Scientist: An arginine stands out at this site, on a target helix beside two aspartates, with a largely hydrophobic sheet nearby. The target is a BrnT family toxin from Mycobacteriaceae, and the binder is an 87-residue helical minibinder.

The target sequence is: MAMIWDTDRDEHLARHGVTIAQAEEALADPDRVVFIPDYKSKSGRSIRTIGFSSSFGDVLAVFTVQFEGDVYGLTAFRADKRDRGHYIEGGY

The starting binder is: SVWEELDRIESKIEDMIEEIDNAPDKELYADLREDLLESLRDIEKFRKALRRGNPTRKERRLGIRIGIYAEFYENSFKILQEEEKEQ

Co-folded model of the target and the binder:
């Protein structure tokens, strides 16, 4: 299953100070914490991954969705206190 | 229907933009406002696909993305409103 980013996601993430490469570093972090579904998702469609990005220099929250057998990147931003807490504790 | 859901999402986005434009500290919401405008453009792209019929895989994915972002924007807006009140 491959991660896919639509071509307009570079500009979207840039508004949050994040590059796609940085989001992918966080997604590949062996110590990442994954919520399936994202605990904030009312629809249950989004996945929240909390992981460290070395080139960003901090923990990111990265959001993805499964669609027709593939996983697509949606957005990413610097982890807030709650998500940083999840990362430190190793999640549930 | 999909059309009714798009109308509902669009109305919520327009309401948030109006509230931002009337807010005391508009700069607090600047990044969110740009994301909301992007979502309005996405909605119109998706409507064009629906009117044409037989949307492509990418166009169907756009529809899903619109719904997910609507949830993000409502949550972000509430958080920023709380921060503004603390000023």
């Amino acid at each position: 299953m491959a991660m896919i980013w639509d071509t307009d996601r570079d500009e979207h993430l840039a508004r949050h100070g994040v590059t796609i490469a940085q989001a992918e570093e966080a997604l590949a972090d062996p110590d990442r914490v994954v919520f399936i579904p994202d605990y904030k998702s009312k629809s249950g469609r989004s996945i929240r991954t909390i992981g460290f990005s070395s080139s960003f220099g901090d923990v990111l929250a990265v959001f993805t969705v499964q669609f027709e057998g593939d996983v697509y990147g949606l957005t990413a931003f610097r982890a807030d206190k709650r998500d940083r807490g999840h990362y430190i504790e190793g999640g549930y | 229907s999909v059309w009714e859901e798009l109308d509902r999402i669009e109305s919520k986005i327009e309401d948030m933009i109006e509230e931002i434009d009337n807010a005391p500290d508009k700069e607090l919401y600047a990044d969110l406002r740009e994301d909301l405008l992007e979502s309005l453009r996405d909605i119109e792209k998706f409507r064009k696909a629906l009117r044409r019929g037989n949307p492509t895989r990418k166009e169907r994915r756009l529809g899903i993305r619109i719904g997910i972002y609507a949830e993000f924007y409502e949550n972000s807006f509430k958080i920023l409103q709380e921060e503004e009140k603390e000023q």

How do they meet?

Colleague: Every structure and binding outcome here is a computational estimate, and none has been measured. That arginine is target Arg9. Binder helix 2 faces it and target His12 and Arg15, while helix 3 lies across the sheet. Each round is compared with the reference, the best design so far.

Scientist: Would Arg61Val in the binder disrupt binding?

Colleague: No, predicted binding looks undisturbed. On helix 3, valine loses arginine's salt bridge to target Asp6 and hydrogen bond to target Tyr72, but still rests against that ring and target Phe67. Binder Lys58 picks up the salt bridge, which may compensate. The start remains the reference.

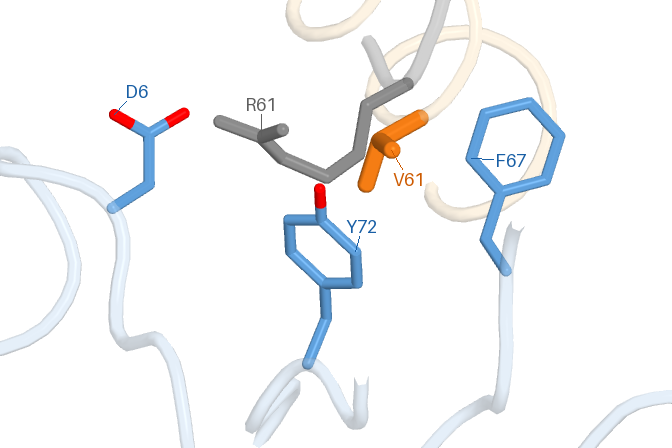
Arg61Val is shown with the old side chain in gray, the new one in orange, and target Asp6, Phe67 and Tyr72 in blue. Here and below, any dashes link polar atoms that lie close in one sampled model; the description keeps to bonds found in a majority of the models.

Scientist: Is binding weaker or stronger with Asn75Val?

Colleague: Neither, by prediction. This helix 3 asparagine only grazes target Lys40. Valine makes fuller contact, while binder Tyr69 loses its packing against target Arg9. The change is not kept.

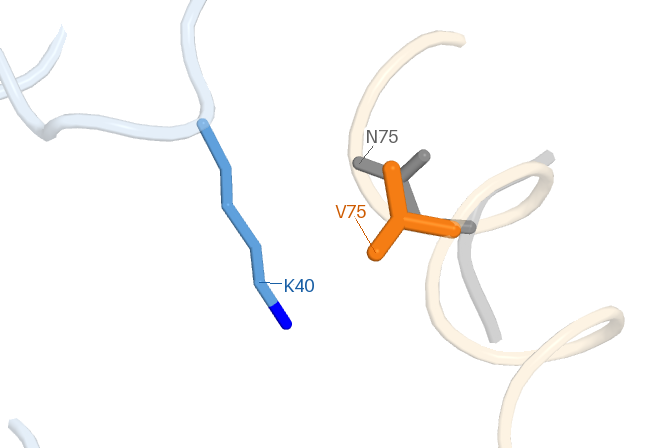
Asn75Val is shown beside target Lys40.

Scientist: After Tyr69Arg, does binding go down?

Colleague: Yes, it is predicted to go down. The helix 3 tyrosine touches target Arg9, His12, Leu74 and Thr75, hydrogen bonding to Arg9 and the Leu74 backbone. The arginine variant cannot be placed reliably, so repulsion from target Arg9 is only a plausible explanation.

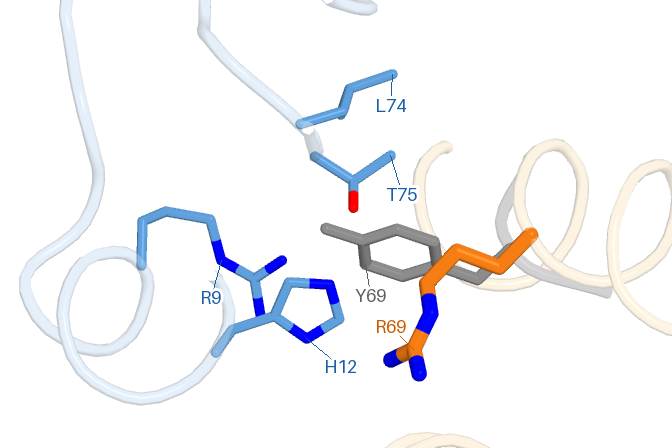
Tyr69Arg is shown with target Arg9, His12, Leu74 and Thr75.

Scientist: What does Glu34Trp do to affinity?

Colleague: Nothing meaningful; computed affinity holds steady. Either side chain leans on target Arg15 from helix 2, suggesting that a negative charge is unnecessary here and that a large ring adds little. The reference stays.

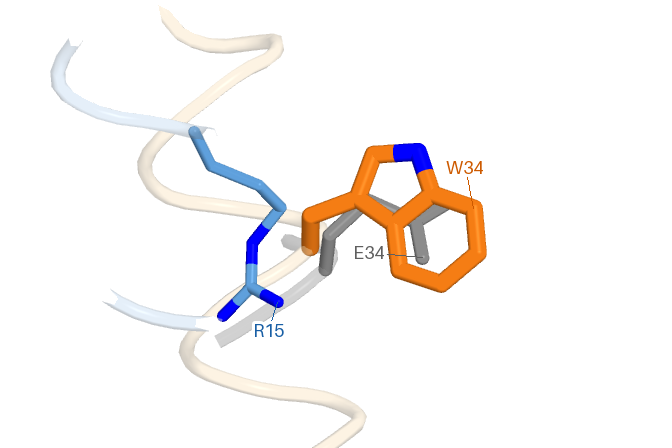
Glu34Trp is shown beside target Arg15.

Scientist: Could Ile64Val+Tyr69Leu give the binder a tighter hold?

Colleague: Yes, a far tighter predicted hold, and this becomes the reference. Both helix 3 side chains shrink. Binder Val64 keeps isoleucine's contact with target Phe67 but drops the one with target Arg45. Binder Leu69 gives up tyrosine's hydrogen bonds and touches only target Thr75. Smaller hydrophobic groups may let the helix sit more comfortably on the sheet, though neither change can be credited alone.

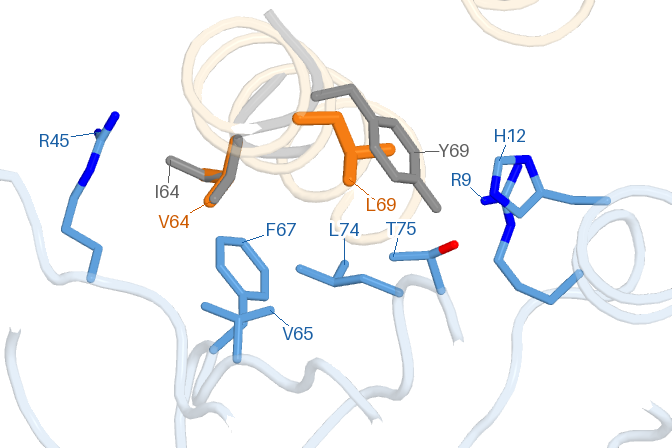
Ile64Val+Tyr69Leu is shown with target Arg9, His12, Arg45, Phe67, Leu74 and Thr75.

Scientist: Would Arg61Asn+Ile68Tyr disrupt binding?

Colleague: Yes, modelled binding weakens. Binder Asn61 replaces the salt bridge to target Asp6 with a hydrogen bond and loses the hydrogen bond to target Tyr72. Further along helix 3, Ile68 nestles among target Arg45, Ser46, Val65 and Leu74. Tyrosine leaves Arg45 and Leu74 and bonds to the backbone of target Gly44. Since position 61 tolerates valine, the bulky ring is a reasonable suspect, but this pair cannot establish that.

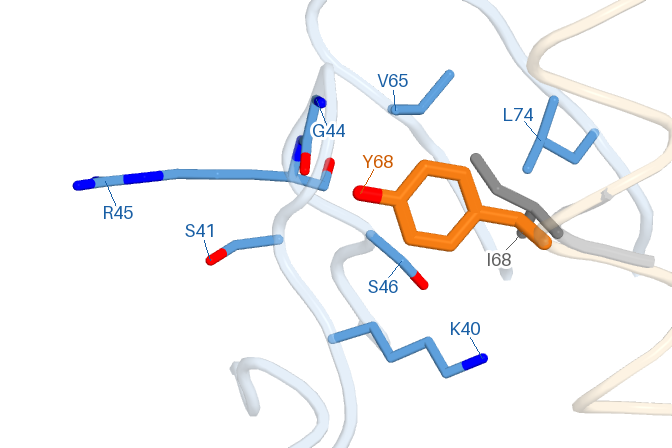
Ile68Tyr is shown with target Gly44, Arg45, Ser46, Val65 and Leu74.

Scientist: Weaker or stronger with Asp35Glu?

Colleague: Weaker, in the prediction. On helix 2, either acid touches target His12, forms a salt bridge with target Arg15 and hydrogen bonds to target His16. Only binder Glu34's contact with that arginine disappears. The contacts explain little, though the extra methylene may fit awkwardly.

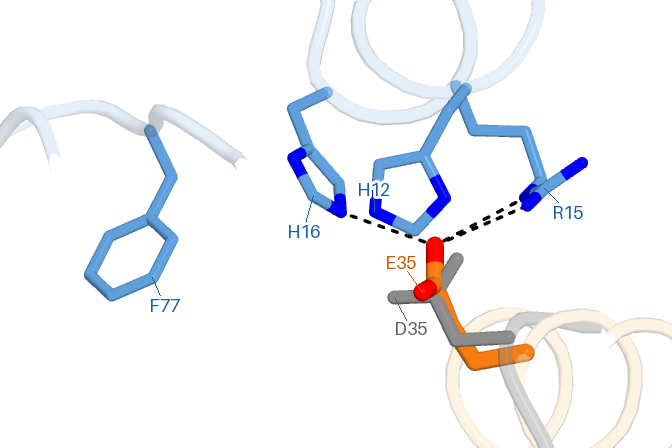
Asp35Glu is shown with target His12, Arg15, His16 and Phe77.

Scientist: Does binding go down after Ile68Trp?

Colleague: Yes, it is expected to fall. Tryptophan gains a hydrogen bond to target Ser46 and reaches target Phe63, but loses isoleucine's contacts with target Arg45 and Val65. As a lone change, it supports the idea that this spot suits a branched aliphatic side chain better than a large ring.

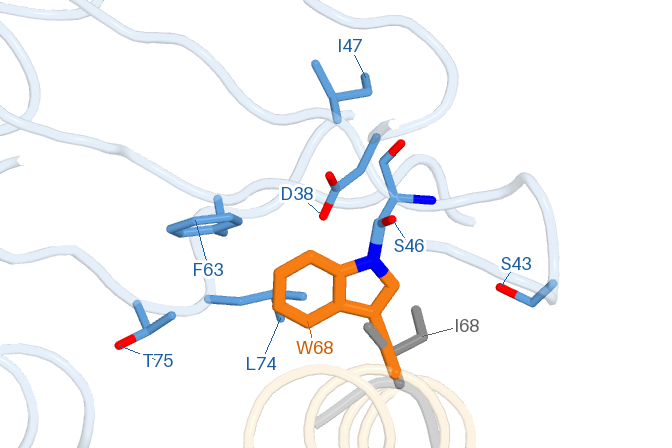
Ile68Trp is shown with target Ser46, Phe63, Leu74 and their neighbors.

Scientist: What does Glu34Gly do to affinity?

Colleague: It raises predicted affinity, and joins Val64 and Leu69 in the reference. Glycine retains almost none of glutamate's contact with target Arg15. Elsewhere, binder Asn75 gains a hydrogen bond to the backbone of target Lys40, and binder Glu38 no longer sits near the like charge of target Asp8. A small shift in the binder's seating may be responsible, since the local contact offers no explanation.

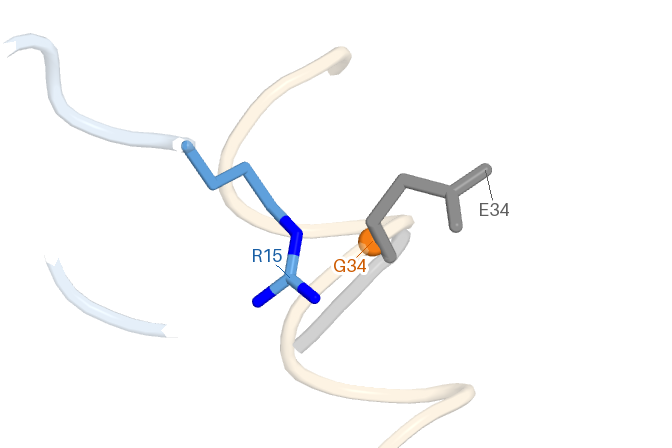
Glu34Gly is shown beside target Arg15.

Scientist: Could Glu38Gln+Val64Asn tighten the hold?

Colleague: No, the modelled hold is looser. Glu38, on binder helix 2, pairs with target Arg9 and hydrogen bonds to target His12. Glutamine loses both and merely brushes target Arg15. Binder Val64 touches target Arg45 and Phe67 in this reference; asparagine keeps Phe67 and bonds to target Tyr72. Binder Arg57 also loses its salt bridge to target Glu68. Lost charge pairs and a polar group on a hydrophobic surface could both contribute.

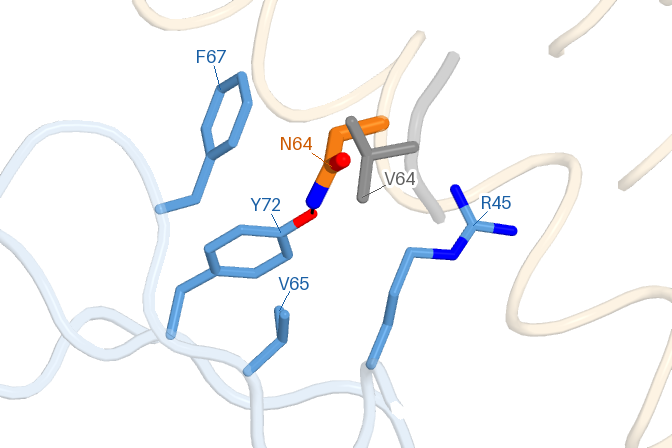
Val64Asn is shown with target Arg45, Val65, Phe67 and Tyr72.

Scientist: Would Asp35Glu disrupt binding now that the binder has Gly34?

Colleague: Yes, predicted binding is badly disrupted. Glutamate keeps the hydrogen bond to target His16, but here loses the salt bridge to target Arg15. Across the interface, binder Leu69, Phe72 and Asn75 lose interactions with target Thr75, Phe77 and Lys40, respectively. Two setbacks with the same charge suggest that aspartate's shorter reach matters.

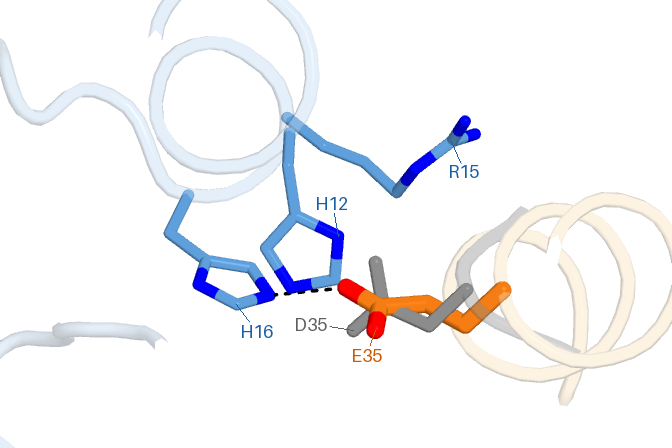
Asp35Glu is shown with target His12, Arg15 and His16.

Scientist: Is Asp35Tyr+Arg65His weaker or stronger?

Colleague: Far weaker, as computed. The pair removes the acid facing target Arg15 and the helix 3 arginine that bridges target Asp6 and Asp8. No trustworthy arrangement of the complex emerges, so the new contacts are unknown. Losing both charges is a likely cause, but their shares cannot be separated.

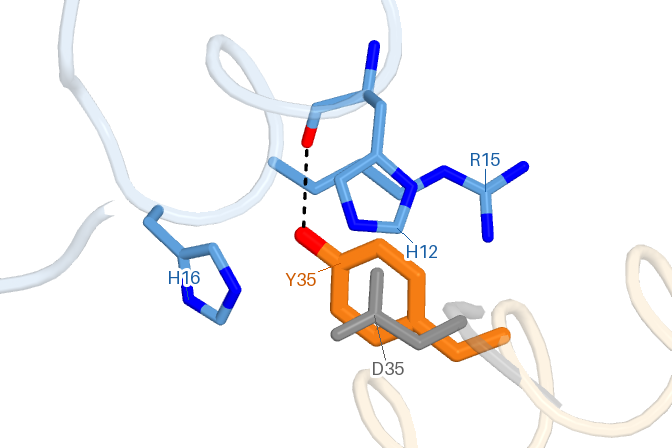
Asp35Tyr is shown with target His12, Arg15 and His16.

Scientist: After Glu71Asp, does binding drop?

Colleague: No, it is predicted to stay level. The shorter acid on helix 3 still lies against target Lys42, in a loop, but loses the hydrogen bond to its backbone. That bond appears dispensable. The reference keeps glutamate.

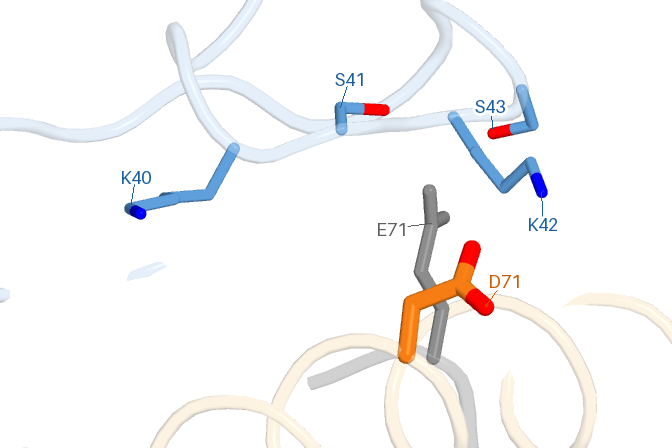
Glu71Asp is shown with target Lys40, Ser41, Lys42 and Ser43.

Scientist: What does Glu38Lys do to affinity?

Colleague: It lowers computed affinity sharply. Lysine finds a salt bridge with target Asp8, but gives up glutamate's bonds to target Arg9 and His12 and puts a positive charge near that arginine. Turning attraction into repulsion probably outweighs the new pairing.

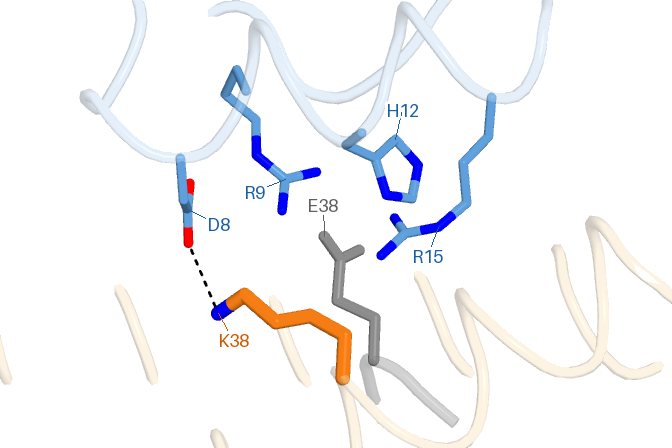
Glu38Lys is shown with target Asp8, Arg9, His12 and Arg15.

Scientist: Could Arg60Lys+Arg65Tyr give a tighter hold?

Colleague: No, a looser one is predicted. On helix 3, Lys60 loses arginine's salt bridge to target Glu68 and hardly reaches target Phe67. Binder Tyr65 contacts target Val65 and Leu74 and hydrogen bonds to target Asp6, but the salt bridges to target Asp6 and Asp8 are gone. A neutral ring may be a poor partner for those acids, although either change could be costly.

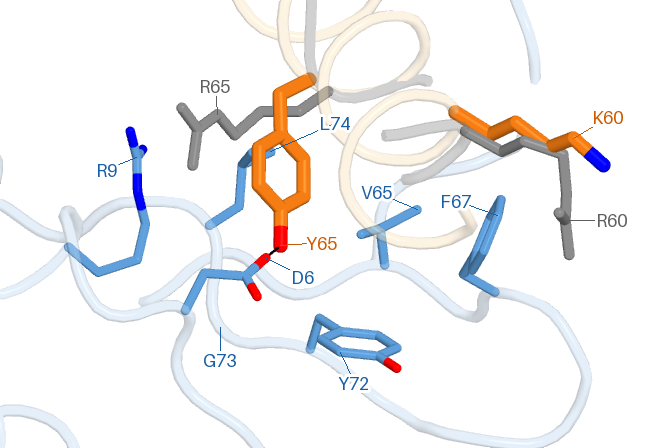
Arg60Lys+Arg65Tyr is shown with target Asp6, Arg9, Val65, Phe67 and Leu74.

Scientist: Would Arg65Lys+Ile68Val disrupt binding?

Colleague: Yes, modelled binding falls steeply. Binder Lys65 keeps both salt bridges, yet stops packing against target Arg9 while staying near its charge. Binder Val68 retains target Arg45 and Leu74 but no longer reaches target Val65. Binder Asp35 also loses packing against target His16. Thinner packing may explain why two conservative changes together cost so much.

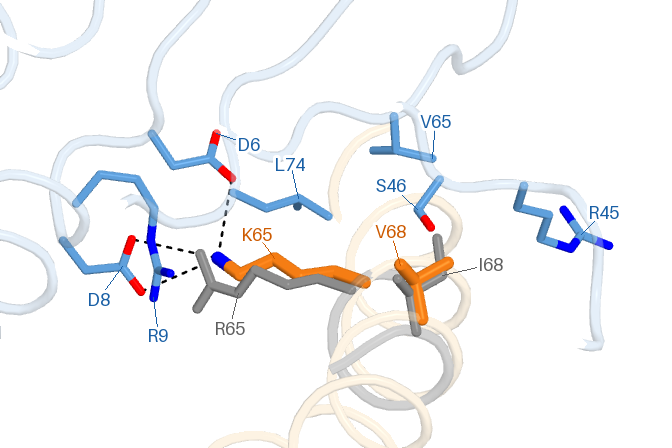
Arg65Lys+Ile68Val is shown with target Asp6, Asp8, Arg9, Arg45, Val65 and Leu74.

Scientist: Weaker or stronger with Phe72Ile?

Colleague: Stronger, by prediction, and it enters the reference. Both helix 3 side chains meet target Phe63 and Phe77. With isoleucine, binder Asp31 gains contact with target Arg15 and binder Ile68 with target Ser46, while binder Asn75 loses its hydrogen bond to target Lys40. The smaller side chain may let the helices settle better.

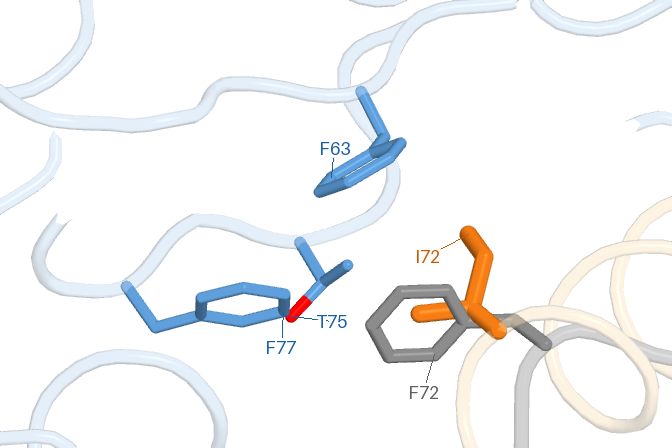
Phe72Ile is shown with target Phe63, Thr75 and Phe77.

Scientist: Which design comes out best overall?

Colleague: The one carrying Glu34Gly+Ile64Val+Tyr69Leu+Phe72Ile. Its predicted binding is far better than the start's, and its interface is modelled with confidence.

Its sequence is: SVWEELDRIESKIEDMIEEIDNAPDKELYADLRGDLLESLRDIEKFRKALRRGNPTRKERRLGVRIGILAEIYENSFKILQEEEKEQ

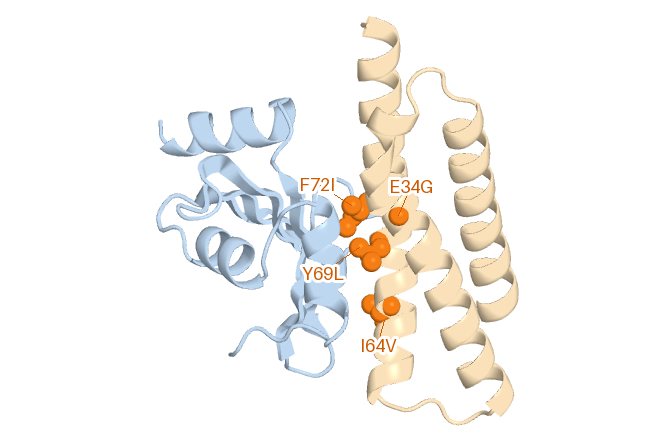
The whole final complex is shown with the target in pale blue, the binder in pale orange, and side chains that differ from the start as orange spheres.

Scientist: So what does this target want from a binder?

Colleague: The predictions favor two well-placed acids on binder helix 2: a short aspartate at 35 for target Arg15 and His16, and glutamate at 38 for target Arg9 and His12. Glycine does best of the residues tried at 34. On helix 3, they favor keeping Arg65 opposite target Asp6 and Asp8, though that evidence comes only from paired changes.

Against the sheet, they favor moderately sized aliphatic side chains: binder Val64 on target Phe67, binder Ile68 on target Val65 and Leu74, binder Leu69 on target Thr75, and binder Ile72 on target Phe63 and Phe77. Binder positions 61, 71 and 75 each tolerate the single change tried.

They argue against lengthening the binder's acid at 35, placing a positive charge at 38 or 69, or putting a large ring at 68. Matching size and charge appears to matter more here than adding contacts.